Interviewer: The target is a Phd/YefM family antitoxin from a type II toxin-antitoxin system in Gluconobacter. The site is a mostly helical surface with both nonpolar and charged side chains.

The target sequence is: MQILTYSDARARLKELMERVSEEHQEVVITRKNGKPVLMVSLEDWNALQETARLLAVPENVESLAQSIMQLEADMKPVREGRGT

The starting minibinder, 93 residues long, is: MSAKEELAELILMALRIIFLAEKYEREYGSEEFEELDKEAKEEYFAIMRVYKELEAGEVDEDYAEEVIRQGREILRRLWSLLKRLIREALRNR

The predicted pose of the binder on its target:
């Protein structure tokens, strides 16, 4: 995640917009007397929204979680004799 | 399973790889997990783009099927690599 001041972002706005869009990297723009603002491409924002919709389906979350838990279970050897 | 459903499945496969790669990168700081995370994110965005294009009617199902075939092969390879890297990290701690 890249962090830029307002002045830096303003000076290079076109270049920044091109890079954010092409590299899928969001930018935080800081202000002296204001809350930070996030710049993200519309494509990445829409991808985030679609991912949220997919993860709102309980079966998708359960499948994802089960796959992660199974992988980590397969990685752990039997704890017999494994103490510090 | 429809092409749209298969693309959604691949998106979920990419997400689990990203989650685990970032988790283990944070724990072990390995460049290999960082590179895996980057590669999985590139595939996630490529698949998501086609998912949205198919939903909008901008690509046909023959094109989507080729993306599905390629994406599934790539994500299976990345999943296998992730498992190997995790095993190696756990052995060397």
């Amino acid at each position: 995640m890249q962090i830029l001041t307002y002045s830096d972002a303003r000076a290079r706005l076109k270049e920044l917009m091109e890079r954010v869009s092409e590299e899928h990297q969001e930018v935080v723009i800081t202000r002296k007397n204001g809350k930070p603002v996030l710049m993200v491409s519309l494509e990445d924002w829409n991808a985030l929204q679609e991912t949220a919709r997919l993860l709102a389906v309980p079966e998708n979350v359960e499948s994802l979680a089960q796959s992660i838990m199974q992988l980590e279970a397969d990685m752990k050897p039997v704890r017999e004799g494994r103490g510090t | 399973m429809s092409a749209k459903e298969e693309l959604a499945e691949l998106i979920l496969m990419a997400l689990r790889i990203i989650f685990l790669a970032e988790k283990y990168e944070r724990e072990y700081g390995s460049e290999e997990f960082e590179e895996l995370d980057k590669e999985a994110k590139e595939e996630y965005f490529a698949i998501m783009r086609v998912y949205k294009e198919l939903e909008a009617g901008e690509v046909d199902e023959d094109y989507a099927e080729e993306v599905i075939r390629q994406g599934r092969e790539i994500l299976r390879r990345l999943w296998s690599l992730l498992k190997r890297l995790i095993r190696e990290a756990l052995r060397n701690r």

How do they meet?

Designer: Binder helix 2 faces target His24 and the stretch from Glu43 to Arg53. Helix 1 runs along the target from Thr51 to Glu72, and helix 3 covers target Leu71 and Met75. All structures and outcomes here are computed predictions, not measurements. Each design makes replacements in the template, the best binder so far.

Interviewer: What happens with Ile11Val in helix 1 and Leu82Tyr in helix 3?

Designer: The pair is expected to reduce affinity sharply. In the template, Ile11 rests against target Leu54, while Leu82 only grazes target Leu71. Valine shortens one side chain and tyrosine enlarges the other, but the design has no reliable predicted placement, so the cause is unclear.

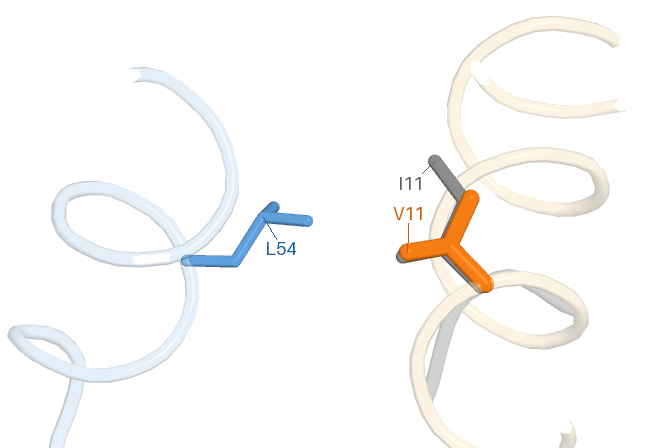
Ile11Val near target Leu54, overlaid on the template's pose, with the old side chain gray, the new one orange and target residues blue. Throughout, dashed lines are the polar contacts of just the one model drawn; the text follows the consensus of the predictions, so the two can differ.

Interviewer: And Tyr44Leu, in helix 2?

Designer: A large reduction in affinity is expected. Tyr44 lies against target Ala47 and hydrogen bonds to both its backbone and target Thr51. Leucine can form neither bond, and no convincing complex emerges. The ring and its hydroxyl probably anchor this helix together, and the template keeps them.

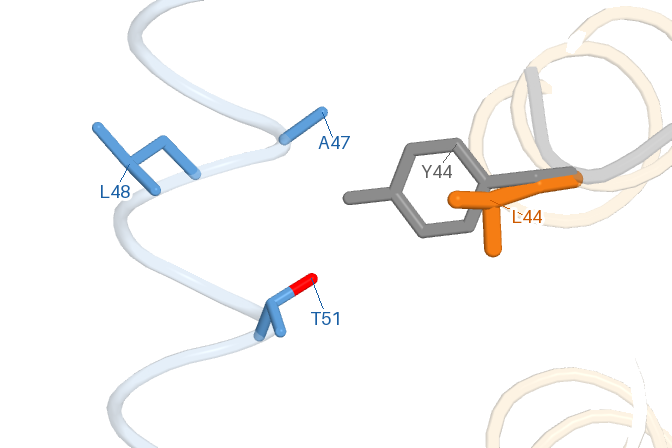
Tyr44Leu overlaid on the template's pose, with target Ala47, Leu48 and Thr51.

Interviewer: What about Leu20Val in helix 1 with Lys83Val in helix 3?

Designer: This design is expected to reduce affinity. Position 20 keeps target Leu71 but loses Ile68, and position 83 keeps target Met75 but loses Leu71. Binder Tyr24 also loses its hydrogen bond to target Glu72, although binder Arg87 gains one to the backbone of target Asp74. Valine's short reach may be the problem, but neither replacement can be singled out.

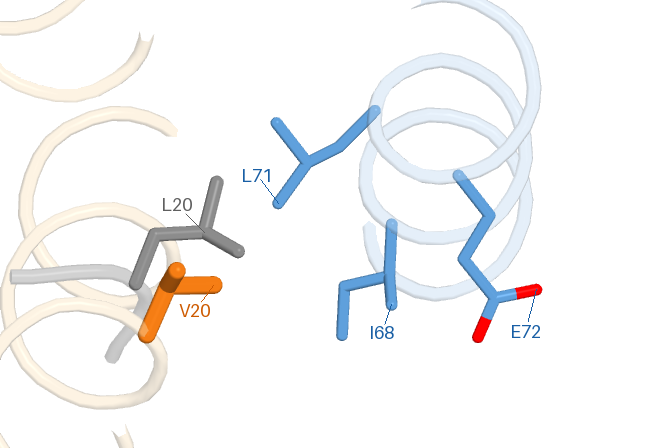
Leu20Val with target Ile68, Leu71 and Glu72.

Interviewer: How do Phe45Trp in helix 2 and Arg87Leu in helix 3 fare?

Designer: Predicted affinity is essentially unchanged, so the template stays. Tryptophan covers target His24, Asp44 and Ala47 as phenylalanine does, suggesting room for a larger ring. Leu87 retains target Met75 and adds Val78. Other contacts appear too, but binder Tyr44 no longer nestles against target Ala47. Extra contacts need not mean a better design.

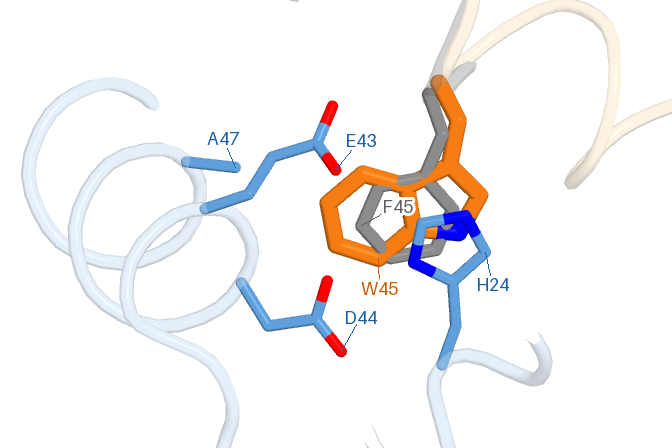
Phe45Trp with target His24, Glu43, Asp44 and Ala47.

Interviewer: And Leu20Ser with Leu90Ile, near the end of helix 3?

Designer: Together they are expected to enhance affinity, and this becomes the template. Ser20 only brushes target Ile68 and Leu71, where leucine sits snugly, while Ile90 keeps target Met75. Binder Phe19 gains target Leu64, and binder Ile86 gains target Leu71. Meanwhile, binder Arg16 loses its packing against target Leu64 and Ser67, and binder Tyr24 its bond to target Glu72. The helices may settle differently, though either replacement could be responsible.

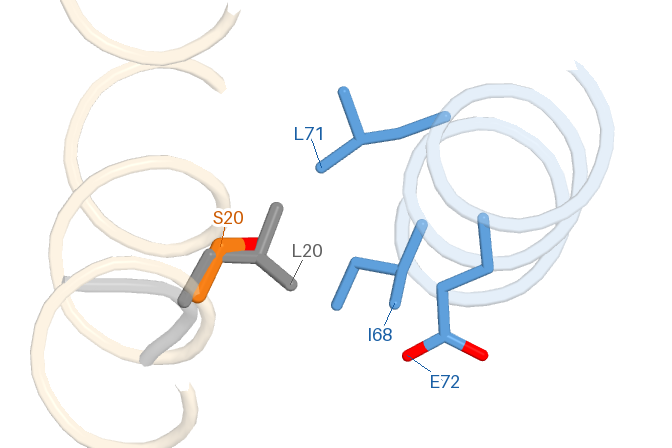
Leu20Ser with target Ile68, Leu71 and Glu72.

Interviewer: What comes of Leu12Met in helix 1 and Ile86Val in helix 3?

Designer: They are expected to reduce affinity greatly. Leu12 meets target Asn60, and Ile86 spans target Leu71 and Met75. After the replacements, the binder's placement is uncertain. A more flexible methionine or a shorter valine could each loosen the fit.

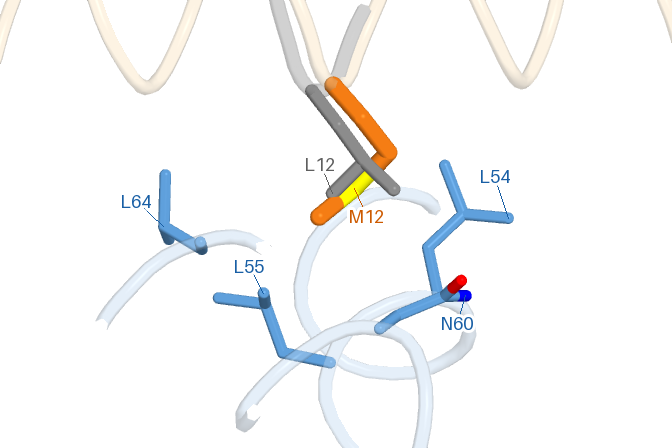
Leu12Met with target Leu54, Leu55, Asn60 and Leu64.

Interviewer: And Phe45Gln with Ile90Met?

Designer: Expected affinity is much reduced, and there is no dependable bound arrangement. Glutamine removes the ring lying across target His24, Asp44 and Ala47, while methionine replaces a branched side chain against target Met75. Losing the ring is a plausible cause, but this pair does not isolate it.

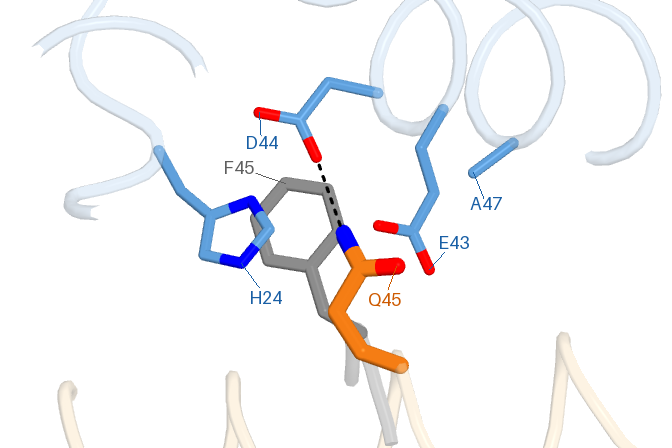
Phe45Gln with target His24, Glu43, Asp44 and Ala47.

Interviewer: What does Lys52Arg do in helix 2?

Designer: It is expected to enhance affinity, and it joins the template. Lys52 forms a salt bridge with target Glu50 but sits near the like charge of target Arg53. Arginine shows neither interaction and lies against target Asn46 instead. Since the charge is the same, the benefit probably comes from the new packing and less repulsion.

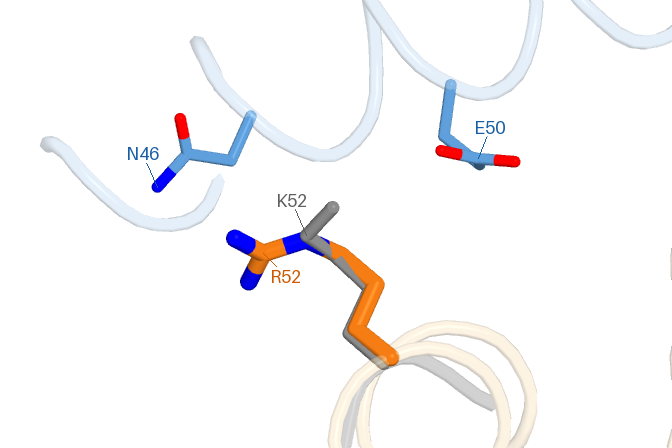
Lys52Arg with target Asn46 and Glu50.

Interviewer: How about Phe45Ile with Met48Ala, both in helix 2?

Designer: That combination is expected to reduce affinity substantially. Ile45 keeps target His24 and picks up Glu43, but gives up Asp44 and Ala47. Met48 reaches target Ala47 and Glu50, whereas alanine reaches only Ala47. Both replacements thin the packing on this part of the target.

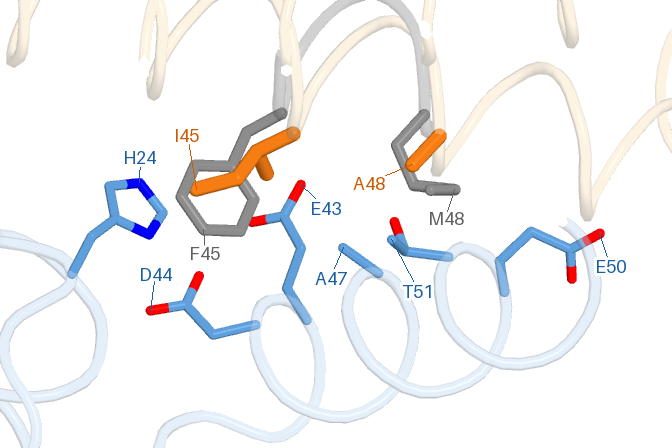
Phe45Ile and Met48Ala with target His24, Glu43, Asp44, Ala47, Glu50 and Thr51.

Interviewer: And Phe45Ile by itself?

Designer: It too is expected to reduce affinity greatly. Here isoleucine touches target Glu43 and Asp44, losing His24 and Ala47. Being nonpolar is apparently insufficient. A flat aromatic face seems to matter, which fits the designs carrying tryptophan and glutamine. Because this replacement is so costly alone, the previous design says little about Met48Ala.

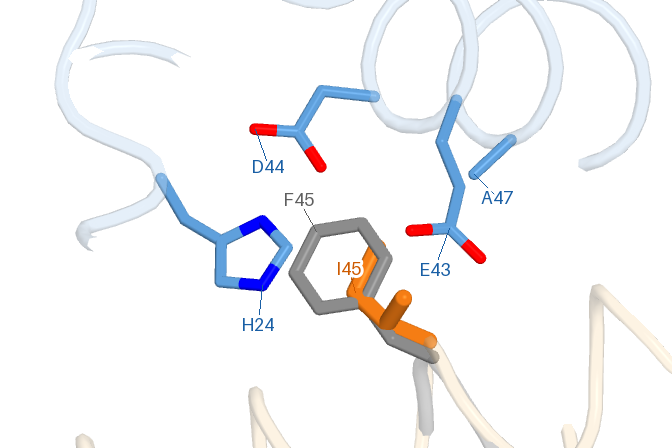
Phe45Ile with target His24, Glu43, Asp44 and Ala47.

Interviewer: What about Arg49Asn and Glu55Lys, also in helix 2?

Designer: Affinity is expected to hold about steady, and neither is carried forward. Position 49 trades a salt bridge with target Glu43 for a hydrogen bond. Position 55 turns repulsion from target Glu50 into a salt bridge. A loss at one end may offset a gain at the other.

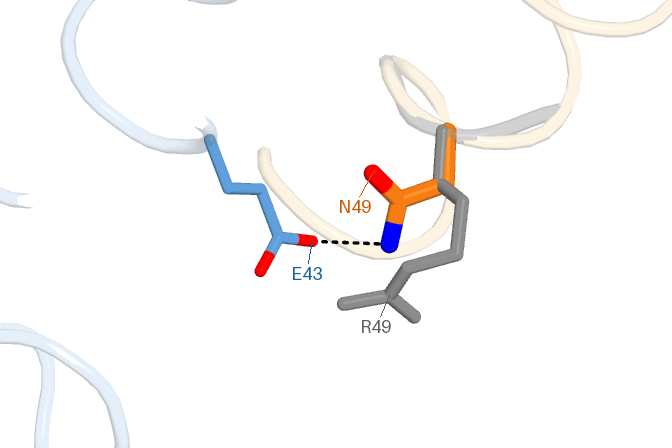
Arg49Asn with target Glu43.

Interviewer: And Arg52Gln with Arg87Ser?

Designer: A steep reduction in affinity is predicted. The template's Arg52 leans on target Asn46, and its Arg87 on target Met75. The replacements remove two positive charges and shorten both side chains. With no trustworthy model of the complex, the contacts cannot tell us which loss matters.

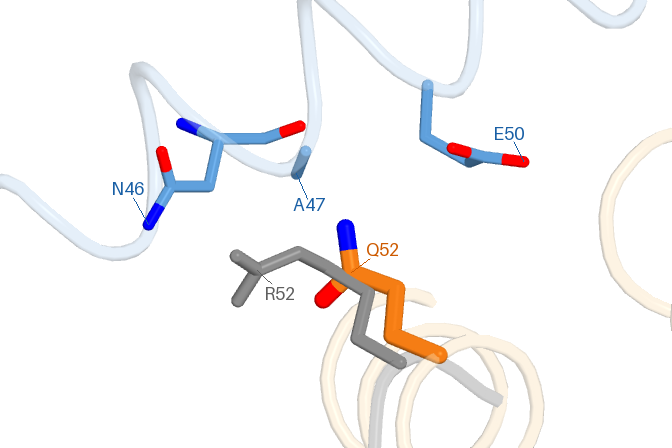
Arg52Gln with target Asn46, Ala47 and Glu50.

Interviewer: How does Lys83Asp fare?

Designer: This single replacement is expected to reduce affinity severely, leaving the binding geometry unresolved. Lys83 lies against target Leu71 and Met75, presumably using the hydrocarbon part of its long side chain. Aspartate is short and would bring a negative charge close to that nonpolar patch. A need for reach also fits the earlier valine, which loses target Leu71.

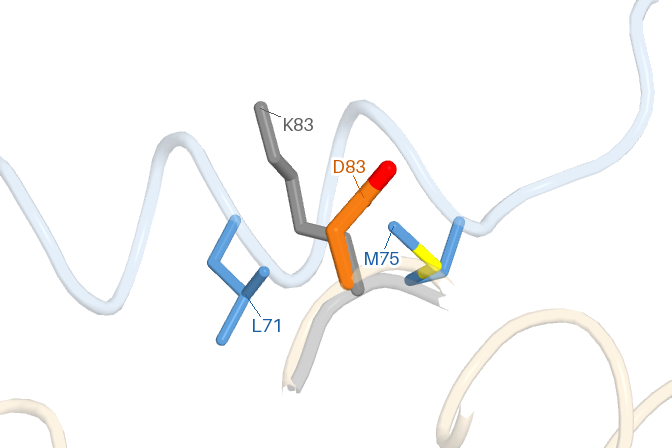
Lys83Asp overlaid on the template's pose, with target Leu71 and Met75.

Interviewer: What happens with Ser20Asn and Met48Ala?

Designer: Predicted affinity is greatly reduced, and the binder finds no well-defined position. Alanine removes most of the side chain that meets target Ala47 and Glu50. Asparagine puts a larger polar group where serine skims target Ile68 and Leu71. Either could hurt, and neither appears alone.

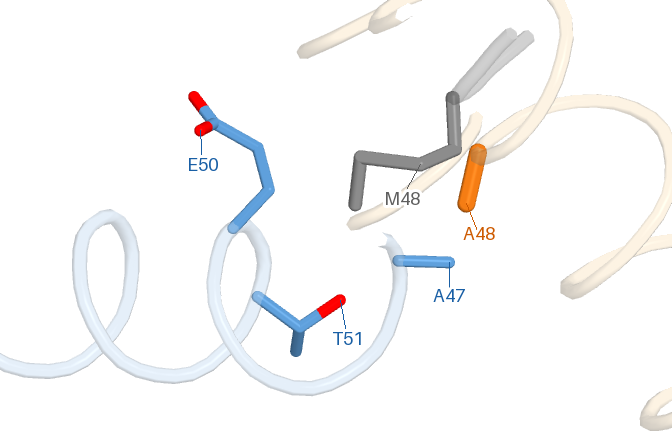
Met48Ala with target Ala47, Glu50 and Thr51.

Interviewer: And Glu42Leu with Glu55Lys, both in helix 2?

Designer: This pair is expected to enhance affinity, giving a new template. Glu42 has no consistent target contact, and leucine there only just reaches target His24. Lys55 again replaces repulsion from target Glu50 with a salt bridge, though it sits near target Arg53. This time binder Arg49 is retained. Removing two negative charges from a helix facing an acidic surface may help, but the credit belongs to the pair.

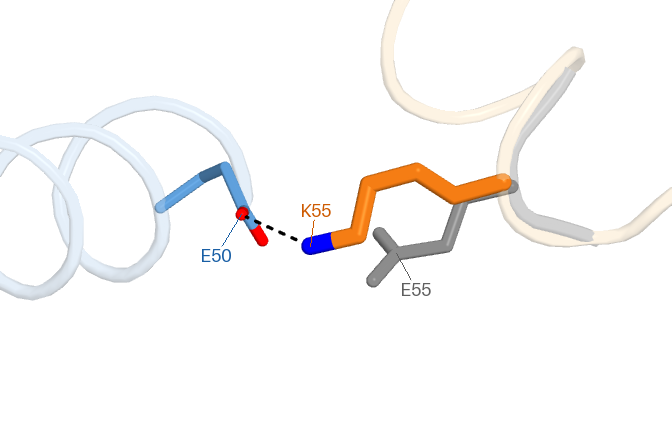
Glu55Lys with target Glu50.

Interviewer: What does Tyr44Leu do in this template?

Designer: Once more it is expected to reduce affinity sharply, with no credible docking arrangement. Tyrosine still supplies hydrogen bonds to target Thr51 and the Ala47 backbone, which leucine cannot. The gains elsewhere apparently do not compensate for losing it.

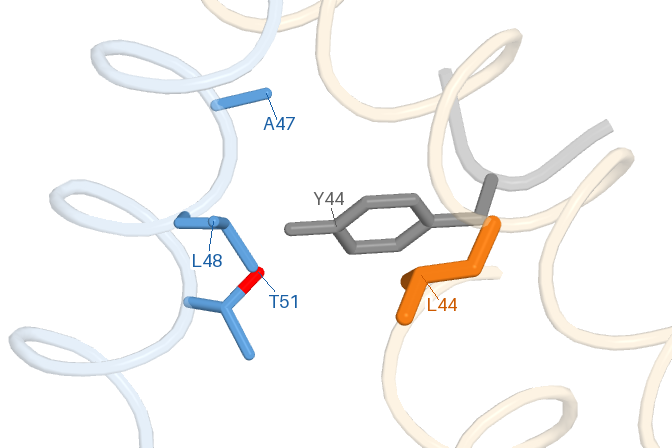
Tyr44Leu overlaid on the current template's pose, with target Ala47, Leu48 and Thr51.

Interviewer: Which design is best overall?

Designer: The one carrying Leu20Ser, Glu42Leu, Lys52Arg, Glu55Lys and Leu90Ile. Together these are expected to enhance affinity greatly over the start, and the interface is predicted with confidence.

Its sequence is: MSAKEELAELILMALRIIFSAEKYEREYGSEEFEELDKEAKLEYFAIMRVYRELKAGEVDEDYAEEVIRQGREILRRLWSLLKRLIREAIRNR

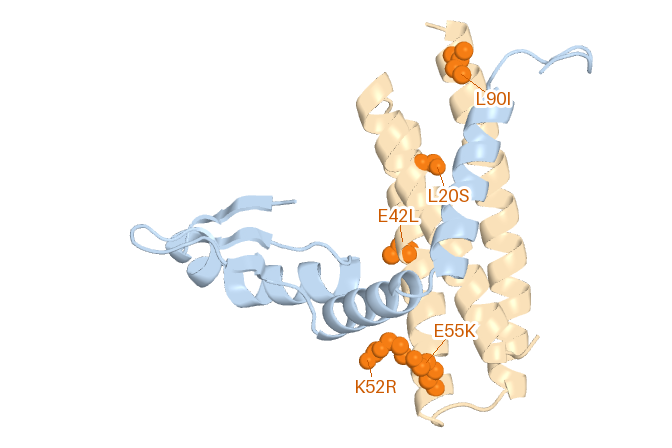
The final complex, with the target pale blue, the binder pale orange and side chains that differ from the start as orange spheres.

Interviewer: So what does this target want from a binder?

Designer: On binder helix 2, the predictions favor tyrosine at 44, hydrogen bonding to target Ala47 and Thr51, and an aromatic ring at 45 across target His24, Asp44 and Ala47. They prefer arginine to lysine at 52, against target Asn46. With less certainty, they favor methionine at 48 and positive charges at 49 and 55, opposite target Glu43 and Glu50.

On helix 3, they favor a long side chain such as lysine at 83, which joins binder Ile86 in covering target Leu71 and Met75. On helix 1, the best design keeps nonpolar Ile11, Leu12 and Phe19 along the target from Leu54 to Ile68, and a small serine suffices at 20.

The clearest things to avoid, by these predictions, are leucine at binder position 44, isoleucine at 45 and aspartate at 83, which respectively sacrifice hydrogen bonds, a flat ring and nonpolar reach.